# Nanobody substitutions against bacterial dimethylargininase

A glutamine, directly following two aspartates on the surface of bacterial dimethylargininase, lay at the heart of this largely acidic site. The starting binder, a 125-residue nanobody, reached it with CDR2 and CDR3. Every structure and binding outcome described here was computed, not measured.

Target sequence: MTIAITRKPAESIAKCELTFIDRVAIDYAKAQEQHQAYCEALEACGVKVVRLAAEDDLPDSVFVEDTAIILDEVAIITPMGIASRRPEPARIEPDIKRFRPTLHIELPATIEGGDVMRLGKAIFVSLSTRTNAAGIEALRTLTAPYGYTVTAVTLQDCLHLKSACTALDDQTILLNRAWVDNSLFDGYTLVDVAADEAGAGNVVQANGSILMNSQYPHTAEIIEQEGYRVCTVDTSEFTKAEAAMTCMSLIIEDEKFD

Starting nanobody: QVQLQESGGGLVQPGGSLRLSCAASGLTYSTKYMGWFRQAPGKEREFVAMIRLVNGRADYADSVKGRFTISRDNGKNTVYLQMDSLKPEDTAVYYCAAAKYTSGRGRFEEYVTSWGQGTQVTVSS

Modelled complex:
Amino acid sequence: MTIAITRKPAESIAKCELTFIDRVAIDYAKAQEQHQAYCEALEACGVKVVRLAAEDDLPDSVFVEDTAIILDEVAIITPMGIASRRPEPARIEPDIKRFRPTLHIELPATIEGGDVMRLGKAIFVSLSTRTNAAGIEALRTLTAPYGYTVTAVTLQDCLHLKSACTALDDQTILLNRAWVDNSLFDGYTLVDVAADEAGAGNVVQANGSILMNSQYPHTAEIIEQEGYRVCTVDTSEFTKAEAAMTCMSLIIEDEKFD
Amino acid sequence: QVQLQESGGGLVQPGGSLRLSCAASGLTYSTKYMGWFRQAPGKEREFVAMIRLVNGRADYADSVKGRFTISRDNGKNTVYLQMDSLKPEDTAVYYCAAAKYTSGRGRFEEYVTSWGQGTQVTVSS
Repeated sequence: MTIAITRKPAESIAKCELTFIDRVAIDYAKAQEQHQAYCEALEACGVKVVRLAAEDDLPDSVFVEDTAIILDEVAIITPMGIASRRPEPARIEPDIKRFRPTLHIELPATIEGGDVMRLGKAIFVSLSTRTNAAGIEALRTLTAPYGYTVTAVTLQDCLHLKSACTALDDQTILLNRAWVDNSLFDGYTLVDVAADEAGAGNVVQANGSILMNSQYPHTAEIIEQEGYRVCTVDTSEFTKAEAAMTCMSLIIEDEKFD
Repeated sequence: QVQLQESGGGLVQPGGSLRLSCAASGLTYSTKYMGWFRQAPGKEREFVAMIRLVNGRADYADSVKGRFTISRDNGKNTVYLQMDSLKPEDTAVYYCAAAKYTSGRGRFEEYVTSWGQGTQVTVSS
């Protein structure tokens, strides 16, 4: 069974952290509707959704992806790269513990889940303004006993690794080649985003379905032609917060329900 | 426990065709990939083809692309390898394999959790 942990958007989301884009007004009522639709789209893909209450003192708290790295054996609770977000991992850890034992990375190491792309036992992670070398090394140390490999990847002109690329399955990467050094993906099947849809490289894979932003119809068609089932949802209010599809959930495959 | 049984091997002339079958029993949700490997005498076992059980999408070794087709029976736990335009260098024992993970071509074998016993394919004039 696939489970998604999500958190309702805080009304304070208008005060979220931005690095690469100018601030544009976020319509909170529309953001709430879009978050509901995002959760319903996950459910339509056969995902059981846990919807946590809003945390209005934490503007970015809807973006649960960054708070933890979910593996088959453990979840790693991450120290956020920006101080305003550092309370968030402790607030979600009890909910993660329902499904995975937890390990911790500690300051001065920093790492955010948006910089971590997993394909089976291979982990790719980027240095960024939010993830430092100590964070990458801590991740490598904690995951090696479980058979994971960790490869550092260089970003070009984007906030997080998963802004540029995400996995369609354990062998296939959807990417914008201009935003990531893809020389390290040798041996993987690469699927290019549509030329007119530079930001389309961020999708959620769950239960054999691909969930993506409805603003990327050309990339959706490419992915369908590659043999994947695609579901779309409008998340445009969260795009104003520098967020994409993976940012709003922690995906957990729970084999106990097999 | 996943158990795999191959069939369909045999002797064929160059340019001929064979169809291998792999019947699986005991598949679980953790079984995500099935595939074929082969081992010629005196050589290491090598990847031939794999299929994703969730959507039927396949990958092939360069040496067999365009000649071999992996497929599955959606209603039955059976995977097939259709081998056309066979060459003497295709002579090997062919093994069915099942795995939870794959990452890069060189790592699929490392994640195999179940192997079949093998079926001999001989391409000889």

Numbering is sequential along each chain and follows no antibody scheme. Each candidate was made from, and compared with, the template, meaning the best design up to that point.

## 1. Val54 to Ile

With Val54 to Ile in CDR2, the predicted complex seemed just as tightly bound. Both side chains rested on target Gly208, so the extra carbon found no new partner. Binder Gly104 gained a backbone hydrogen bond with target Tyr188, but the template stayed.

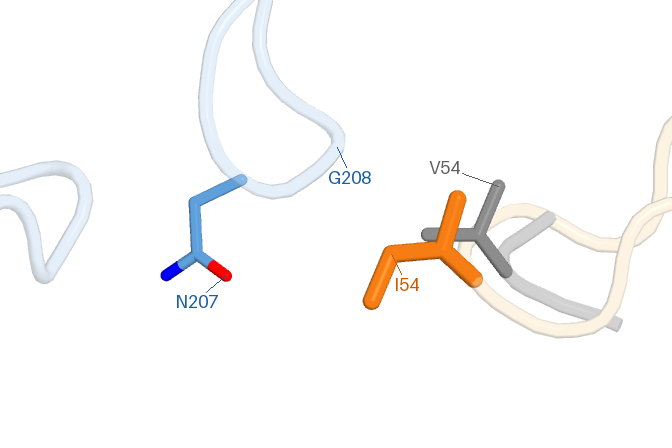
Val54 to Ile beside target Asn207 and Gly208, with the old side chain gray, the new one orange and target residues blue. In every panel, a dashed line is a polar contact in that particular model; only those that persist from model to model count as bonds in the text.

## 2. Tyr101 to Val

Once Tyr101 to Val was in CDR3, predicted affinity was far lower. The tyrosine had hydrogen-bonded to target Asp72 and lain against Asp72, Gly120 and Lys121. Valine probably lacked the reach and polar tip to replace it, and the candidate could not be placed reliably.

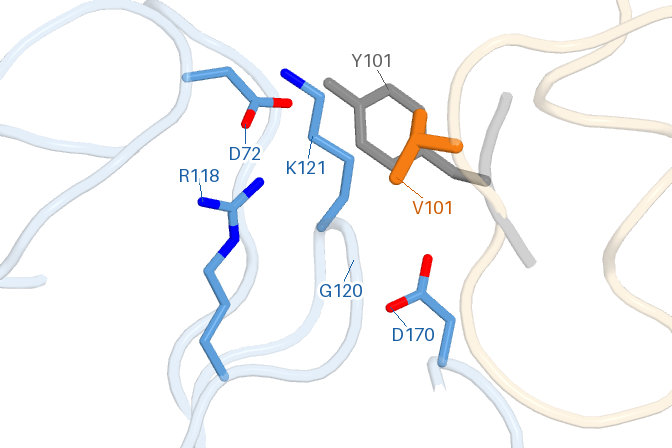
Tyr101 to Val among target Asp72, Gly120 and Lys121.

## 3. Gly104 to Ala

With Gly104 to Ala in CDR3, the binder was predicted to grip the target better. Glycine had offered a backbone hydrogen bond to target Gln171, whereas alanine nestled against target Gly187 and Tyr188. Its methyl group probably filled a small space there. This candidate became the template.

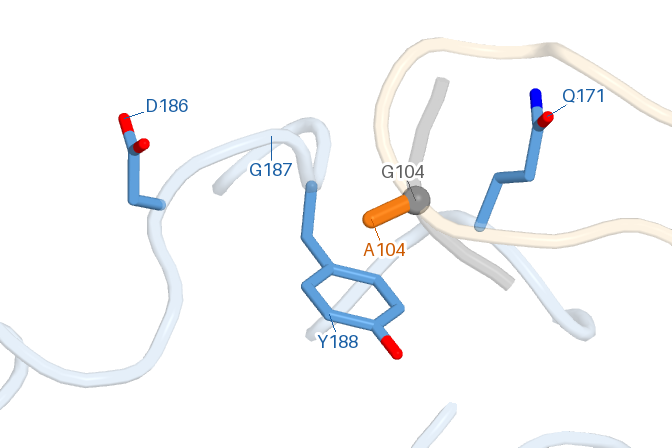
Gly104 to Ala near target Gln171, Gly187 and Tyr188.

## 4. Arg52 to Lys

With Arg52 to Lys in CDR2, the modelled complex seemed more tightly bound. Lysine kept arginine's packing and salt bridge with target Asp169, while also touching Gln171 and hydrogen-bonding to Thr172. The slimmer cation may have fitted this polar spot better.

Binder Ser30 and Tyr33 gained hydrogen bonds to target Glu255 and the Asp170 backbone respectively, while binder Arg57 let go of target Asp169 and Tyr228. The substitution was carried forward.

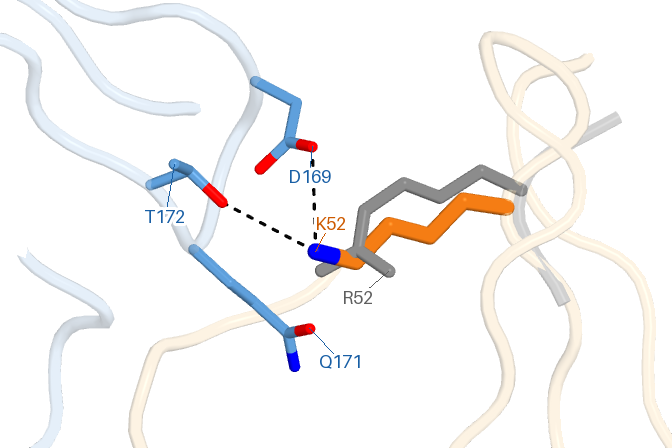
Arg52 to Lys beside target Asp169, Gln171 and Thr172.

## 5. Tyr29 to Phe, Arg57 to Leu, Tyr101 to Glu

Once Tyr29 to Phe, Arg57 to Leu and Tyr101 to Glu were in the sequence, predicted affinity was far lower, with no trustworthy pose. In CDR1, Tyr29 had touched target Met1, Glu253 and Asp258 and hydrogen-bonded to the Asp254 backbone. In CDR2, Arg57 had formed a salt bridge with target Glu226, which leucine cannot do. Glu101 would have brought a negative charge near target Asp72. The substitutions' separate effects could not be distinguished.

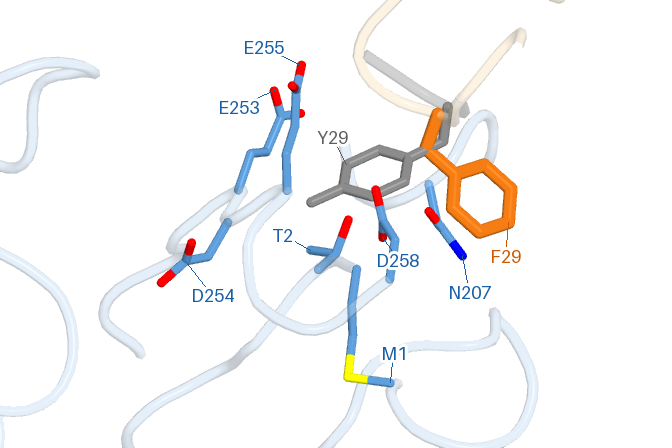
Tyr29 to Phe, laid onto the template's pose, near target Met1, Glu253, Asp254 and Asp258.

## 6. Gly106 to Lys

With Gly106 to Lys in CDR3, the binder was predicted to grip worse. Glycine had only grazed target Gln171, and lysine found no lasting partner despite the site's acidity. The contacts did not explain the loss, though the loop may have needed glycine's flexibility.

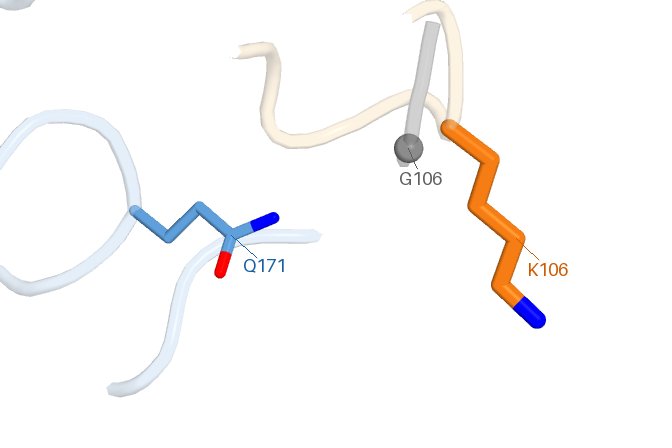
Gly106 to Lys near target Gln171.

## 7. Tyr29 to Lys, Ser30 to Asp, Tyr101 to Phe

With Tyr29 to Lys, Ser30 to Asp and Tyr101 to Phe, the predicted complex seemed much more loosely bound, and its arrangement was uncertain. Lys29 replaced a ring that had lain against the target. Asp30 put an acid where serine had hydrogen-bonded to target Glu255, and Phe101 lacked the hydroxyl for target Asp72. Any of these could have contributed.

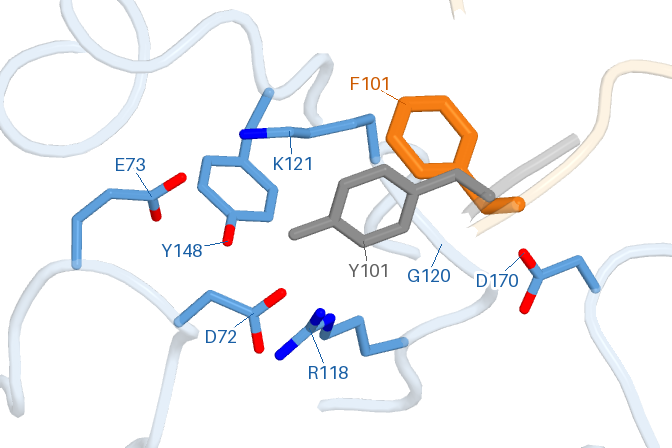
Tyr101 to Phe, laid onto the template's pose, near target Asp72, Gly120 and Lys121.

## 8. Tyr33 to His

Once Tyr33 to His was in CDR1, predicted affinity was lower. Histidine kept the packing and one hydrogen bond with target Asp170 but lost the bond to its backbone, perhaps because it was too short. Binder Arg57 and Ser103 also lost hydrogen bonds, and new contacts from binder Tyr29 and Tyr101 apparently did not compensate.

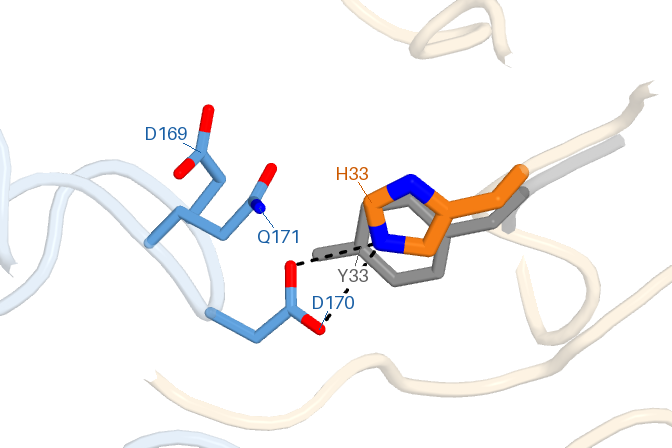
Tyr33 to His beside target Asp169, Asp170 and Gln171.

## 9. Tyr29 to Phe

With Tyr29 to Phe alone, the binder was predicted to grip about the same. Phenylalanine still touched target Met1 but gave up Glu253, Asp258 and the hydrogen bond to the Asp254 backbone. Those contacts appeared dispensable, pointing to the other substitutions as the trouble in candidate 5. The template kept tyrosine.

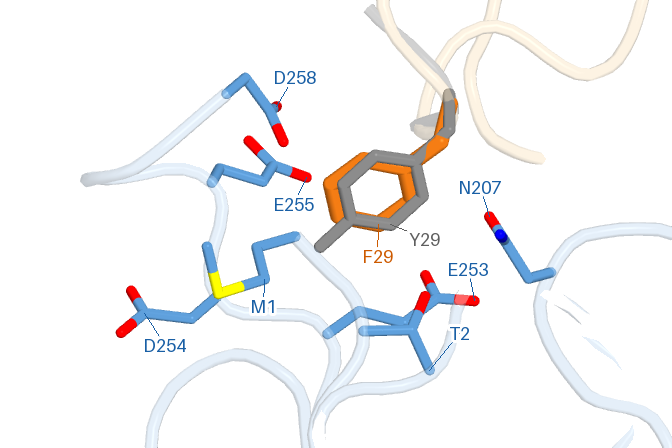
Tyr29 to Phe near target Met1, Glu253, Asp254 and Asp258.

## 10. Tyr29 to Gln

With Tyr29 to Gln, the modelled complex seemed just as tightly bound. Glutamine merely brushed target Thr2 and Asn207 in place of the tyrosine's contacts, suggesting that even the ring mattered little. The template was unchanged.

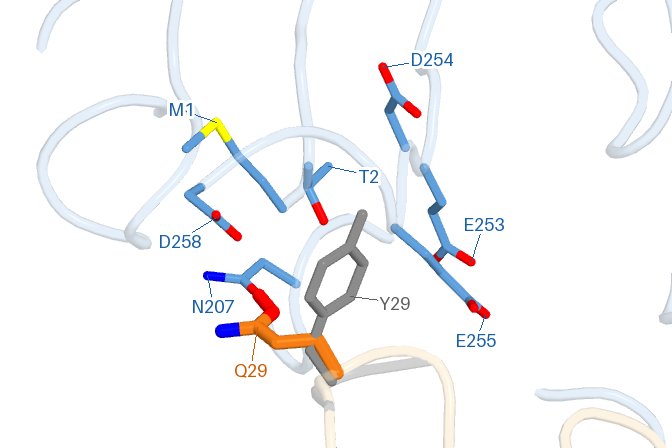
Tyr29 to Gln near target Met1, Thr2 and Asn207.

## 11. Ser30 to Thr, Thr102 to Asn, Tyr111 to Gly

Once Ser30 to Thr, Thr102 to Asn and Tyr111 to Gly were in the sequence, predicted affinity was far lower. Thr30 touched target Glu255 without serine's hydrogen bond. In CDR3, Asn102 kept threonine's contacts with target Asp170 and Gln171 and added a hydrogen bond to Gln171, while Gly111 lost tyrosine's contact with target Lys121. Binder Tyr33 and Arg57 also lost hydrogen bonds. Removing the ring was a plausible cause, but it was not tested alone.

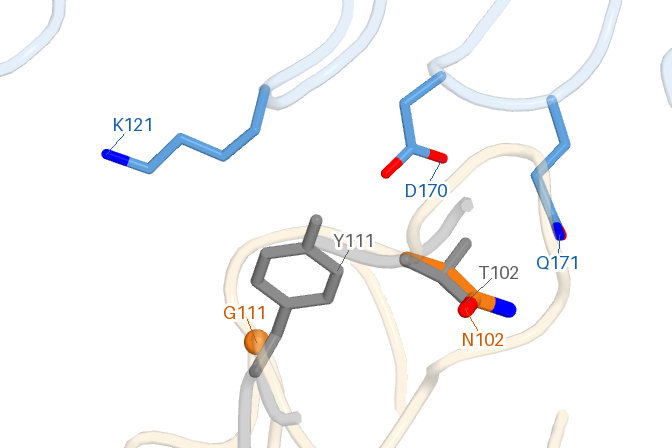
Thr102 to Asn and Tyr111 to Gly with target Lys121, Asp170 and Gln171.

## 12. Ser30 to Thr, Val54 to Ile, Ser103 to Thr

With Ser30 to Thr, Val54 to Ile and Ser103 to Thr, the binder was predicted to grip better. Ile54 extended valine's packing on target Gly208 and Tyr228 to Asp169 and Gln205. Thr30 again touched target Glu255 without a hydrogen bond. In CDR3, Thr103 lost serine's backbone hydrogen bond to target Gln171, but binder Ala104 and Asp59 each gained a bond to that glutamine.

Fuller packing at position 54 may have helped, although isoleucine had been neutral in candidate 1 and no substitution could be credited alone. All three entered the template.

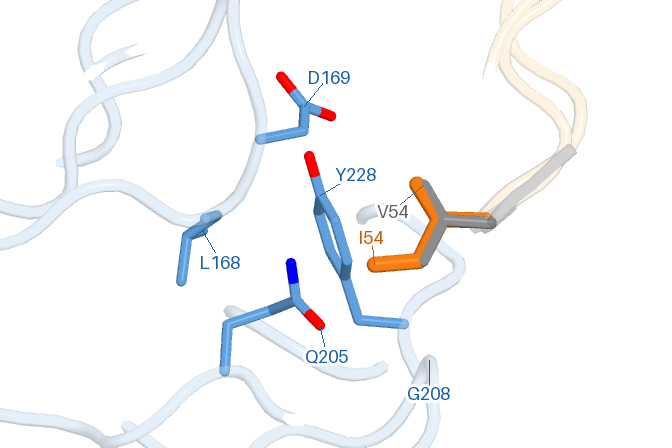
Val54 to Ile among target Asp169, Gln205, Gly208 and Tyr228.

## 13. Ile54 to Leu, Asp59 to Asn, Gly106 to Ile

With Ile54 to Leu, Asp59 to Asn and Gly106 to Ile, the predicted complex seemed much more loosely bound, and no dependable pose emerged. Together they reshaped the well-packed side chain at 54, neutralized the CDR2 acid that hydrogen-bonded to target Gln171, and added bulk at a glycine that hardly met the target. Their shares in the loss were unclear.

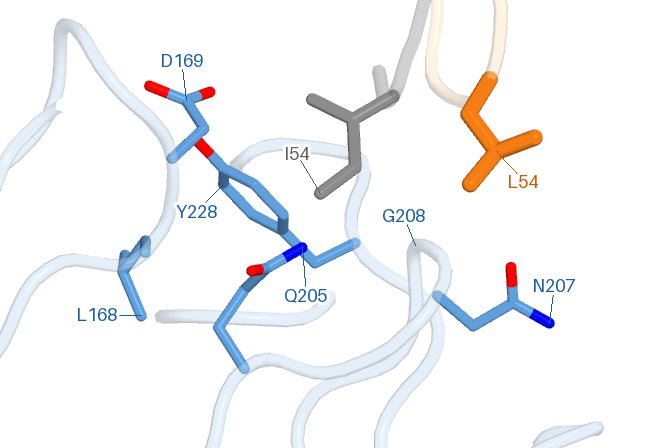
Ile54 to Leu near target Asp169, Gln205, Gly208 and Tyr228.

## 14. Ile54 to Leu

Once Ile54 to Leu alone was in the sequence, predicted affinity was far lower. Isoleucine had fitted among target Asp169, Gln205, Gly208 and Tyr228, but leucine only skimmed Gly208. Binder Tyr33 also lost its packing on target Asp170 and its bond to that backbone. Valine and isoleucine both branch at the first side-chain carbon and leucine branches farther out, so shape probably mattered more than hydrophobicity.

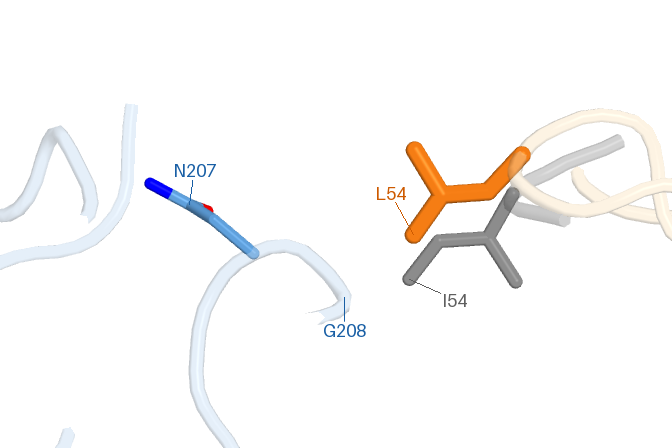
Ile54 to Leu near target Asn207 and Gly208, with the old binder laid onto the new pose.

## 15. Tyr101 to Leu

With Tyr101 to Leu, the binder was predicted to grip far worse and could not be positioned with confidence. Although larger than valine, leucine offered neither a flat ring for target Gly120 and Lys121 nor a hydroxyl for Asp72. Hydrophobic bulk alone appeared insufficient.

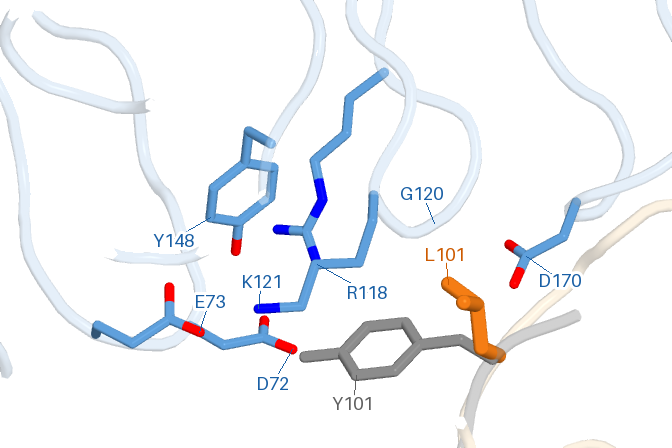
Tyr101 to Leu, laid onto the template's pose, near target Asp72, Gly120 and Lys121.

## 16. Thr30 to Ala

With Thr30 to Ala, the modelled complex seemed just as tightly bound. Both residues touched target Glu255, suggesting that a small side chain sufficed without a hydroxyl. Threonine stayed in the template.

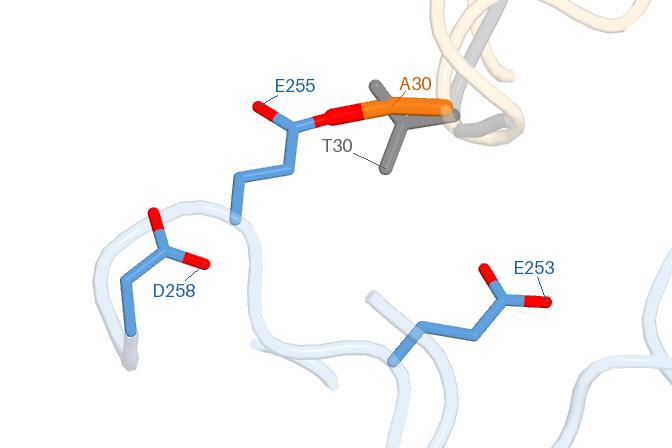
Thr30 to Ala near target Glu253, Glu255 and Asp258.

## 17. Ala104 to Gly

Once Ala104 to Gly was in the sequence, predicted affinity was lower. Alanine's packing on target Gly187 and Tyr188 and its backbone hydrogen bond to Gln171 gave way to glancing contacts. Binder Arg105 also lost its salt bridge with target Asp186. In agreement with candidate 3, the methyl group seemed to help seat this part of CDR3.

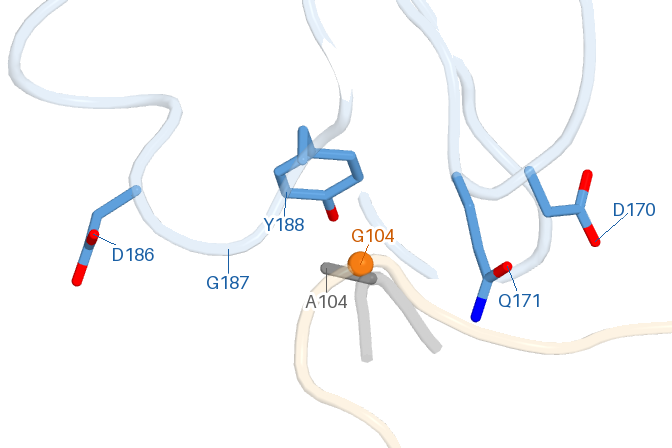
Ala104 to Gly near target Gln171, Asp186, Gly187 and Tyr188.

## The resulting design

Candidate 12 was the best overall, with a confidently modelled interface and far better predicted binding than the start. It carried Ser30 to Thr, Arg52 to Lys, Val54 to Ile, Ser103 to Thr and Gly104 to Ala.

Final nanobody: QVQLQESGGGLVQPGGSLRLSCAASGLTYTTKYMGWFRQAPGKEREFVAMIKLINGRADYADSVKGRFTISRDNGKNTVYLQMDSLKPEDTAVYYCAAAKYTTARGRFEEYVTSWGQGTQVTVSS

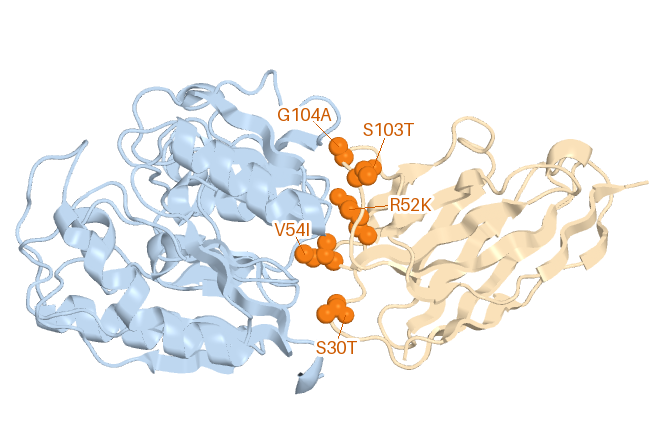
The final complex, with the target pale blue, the binder pale orange and side chains that differ from the start as orange spheres.

## What the target wanted

In CDR3, the predictions favored tyrosine at 101, against target Asp72, Gly120 and Lys121, and alanine at 104, against target Gly187 and Tyr188. Around target Asp169 and Asp170, they favored lysine at binder position 52, tyrosine at 33 and a beta-branched side chain at 54, isoleucine in the best design. Binder Lys32, Arg57, Lys100 and Arg105 paired with target acids, and binder Tyr111 rested on target Lys121, though none was tested alone.

Binder positions 29 and 30 tolerated the single substitutions tried. The predictions argued against valine or leucine at 101, leucine at 54, histidine at 33, glycine at 104 and lysine at 106.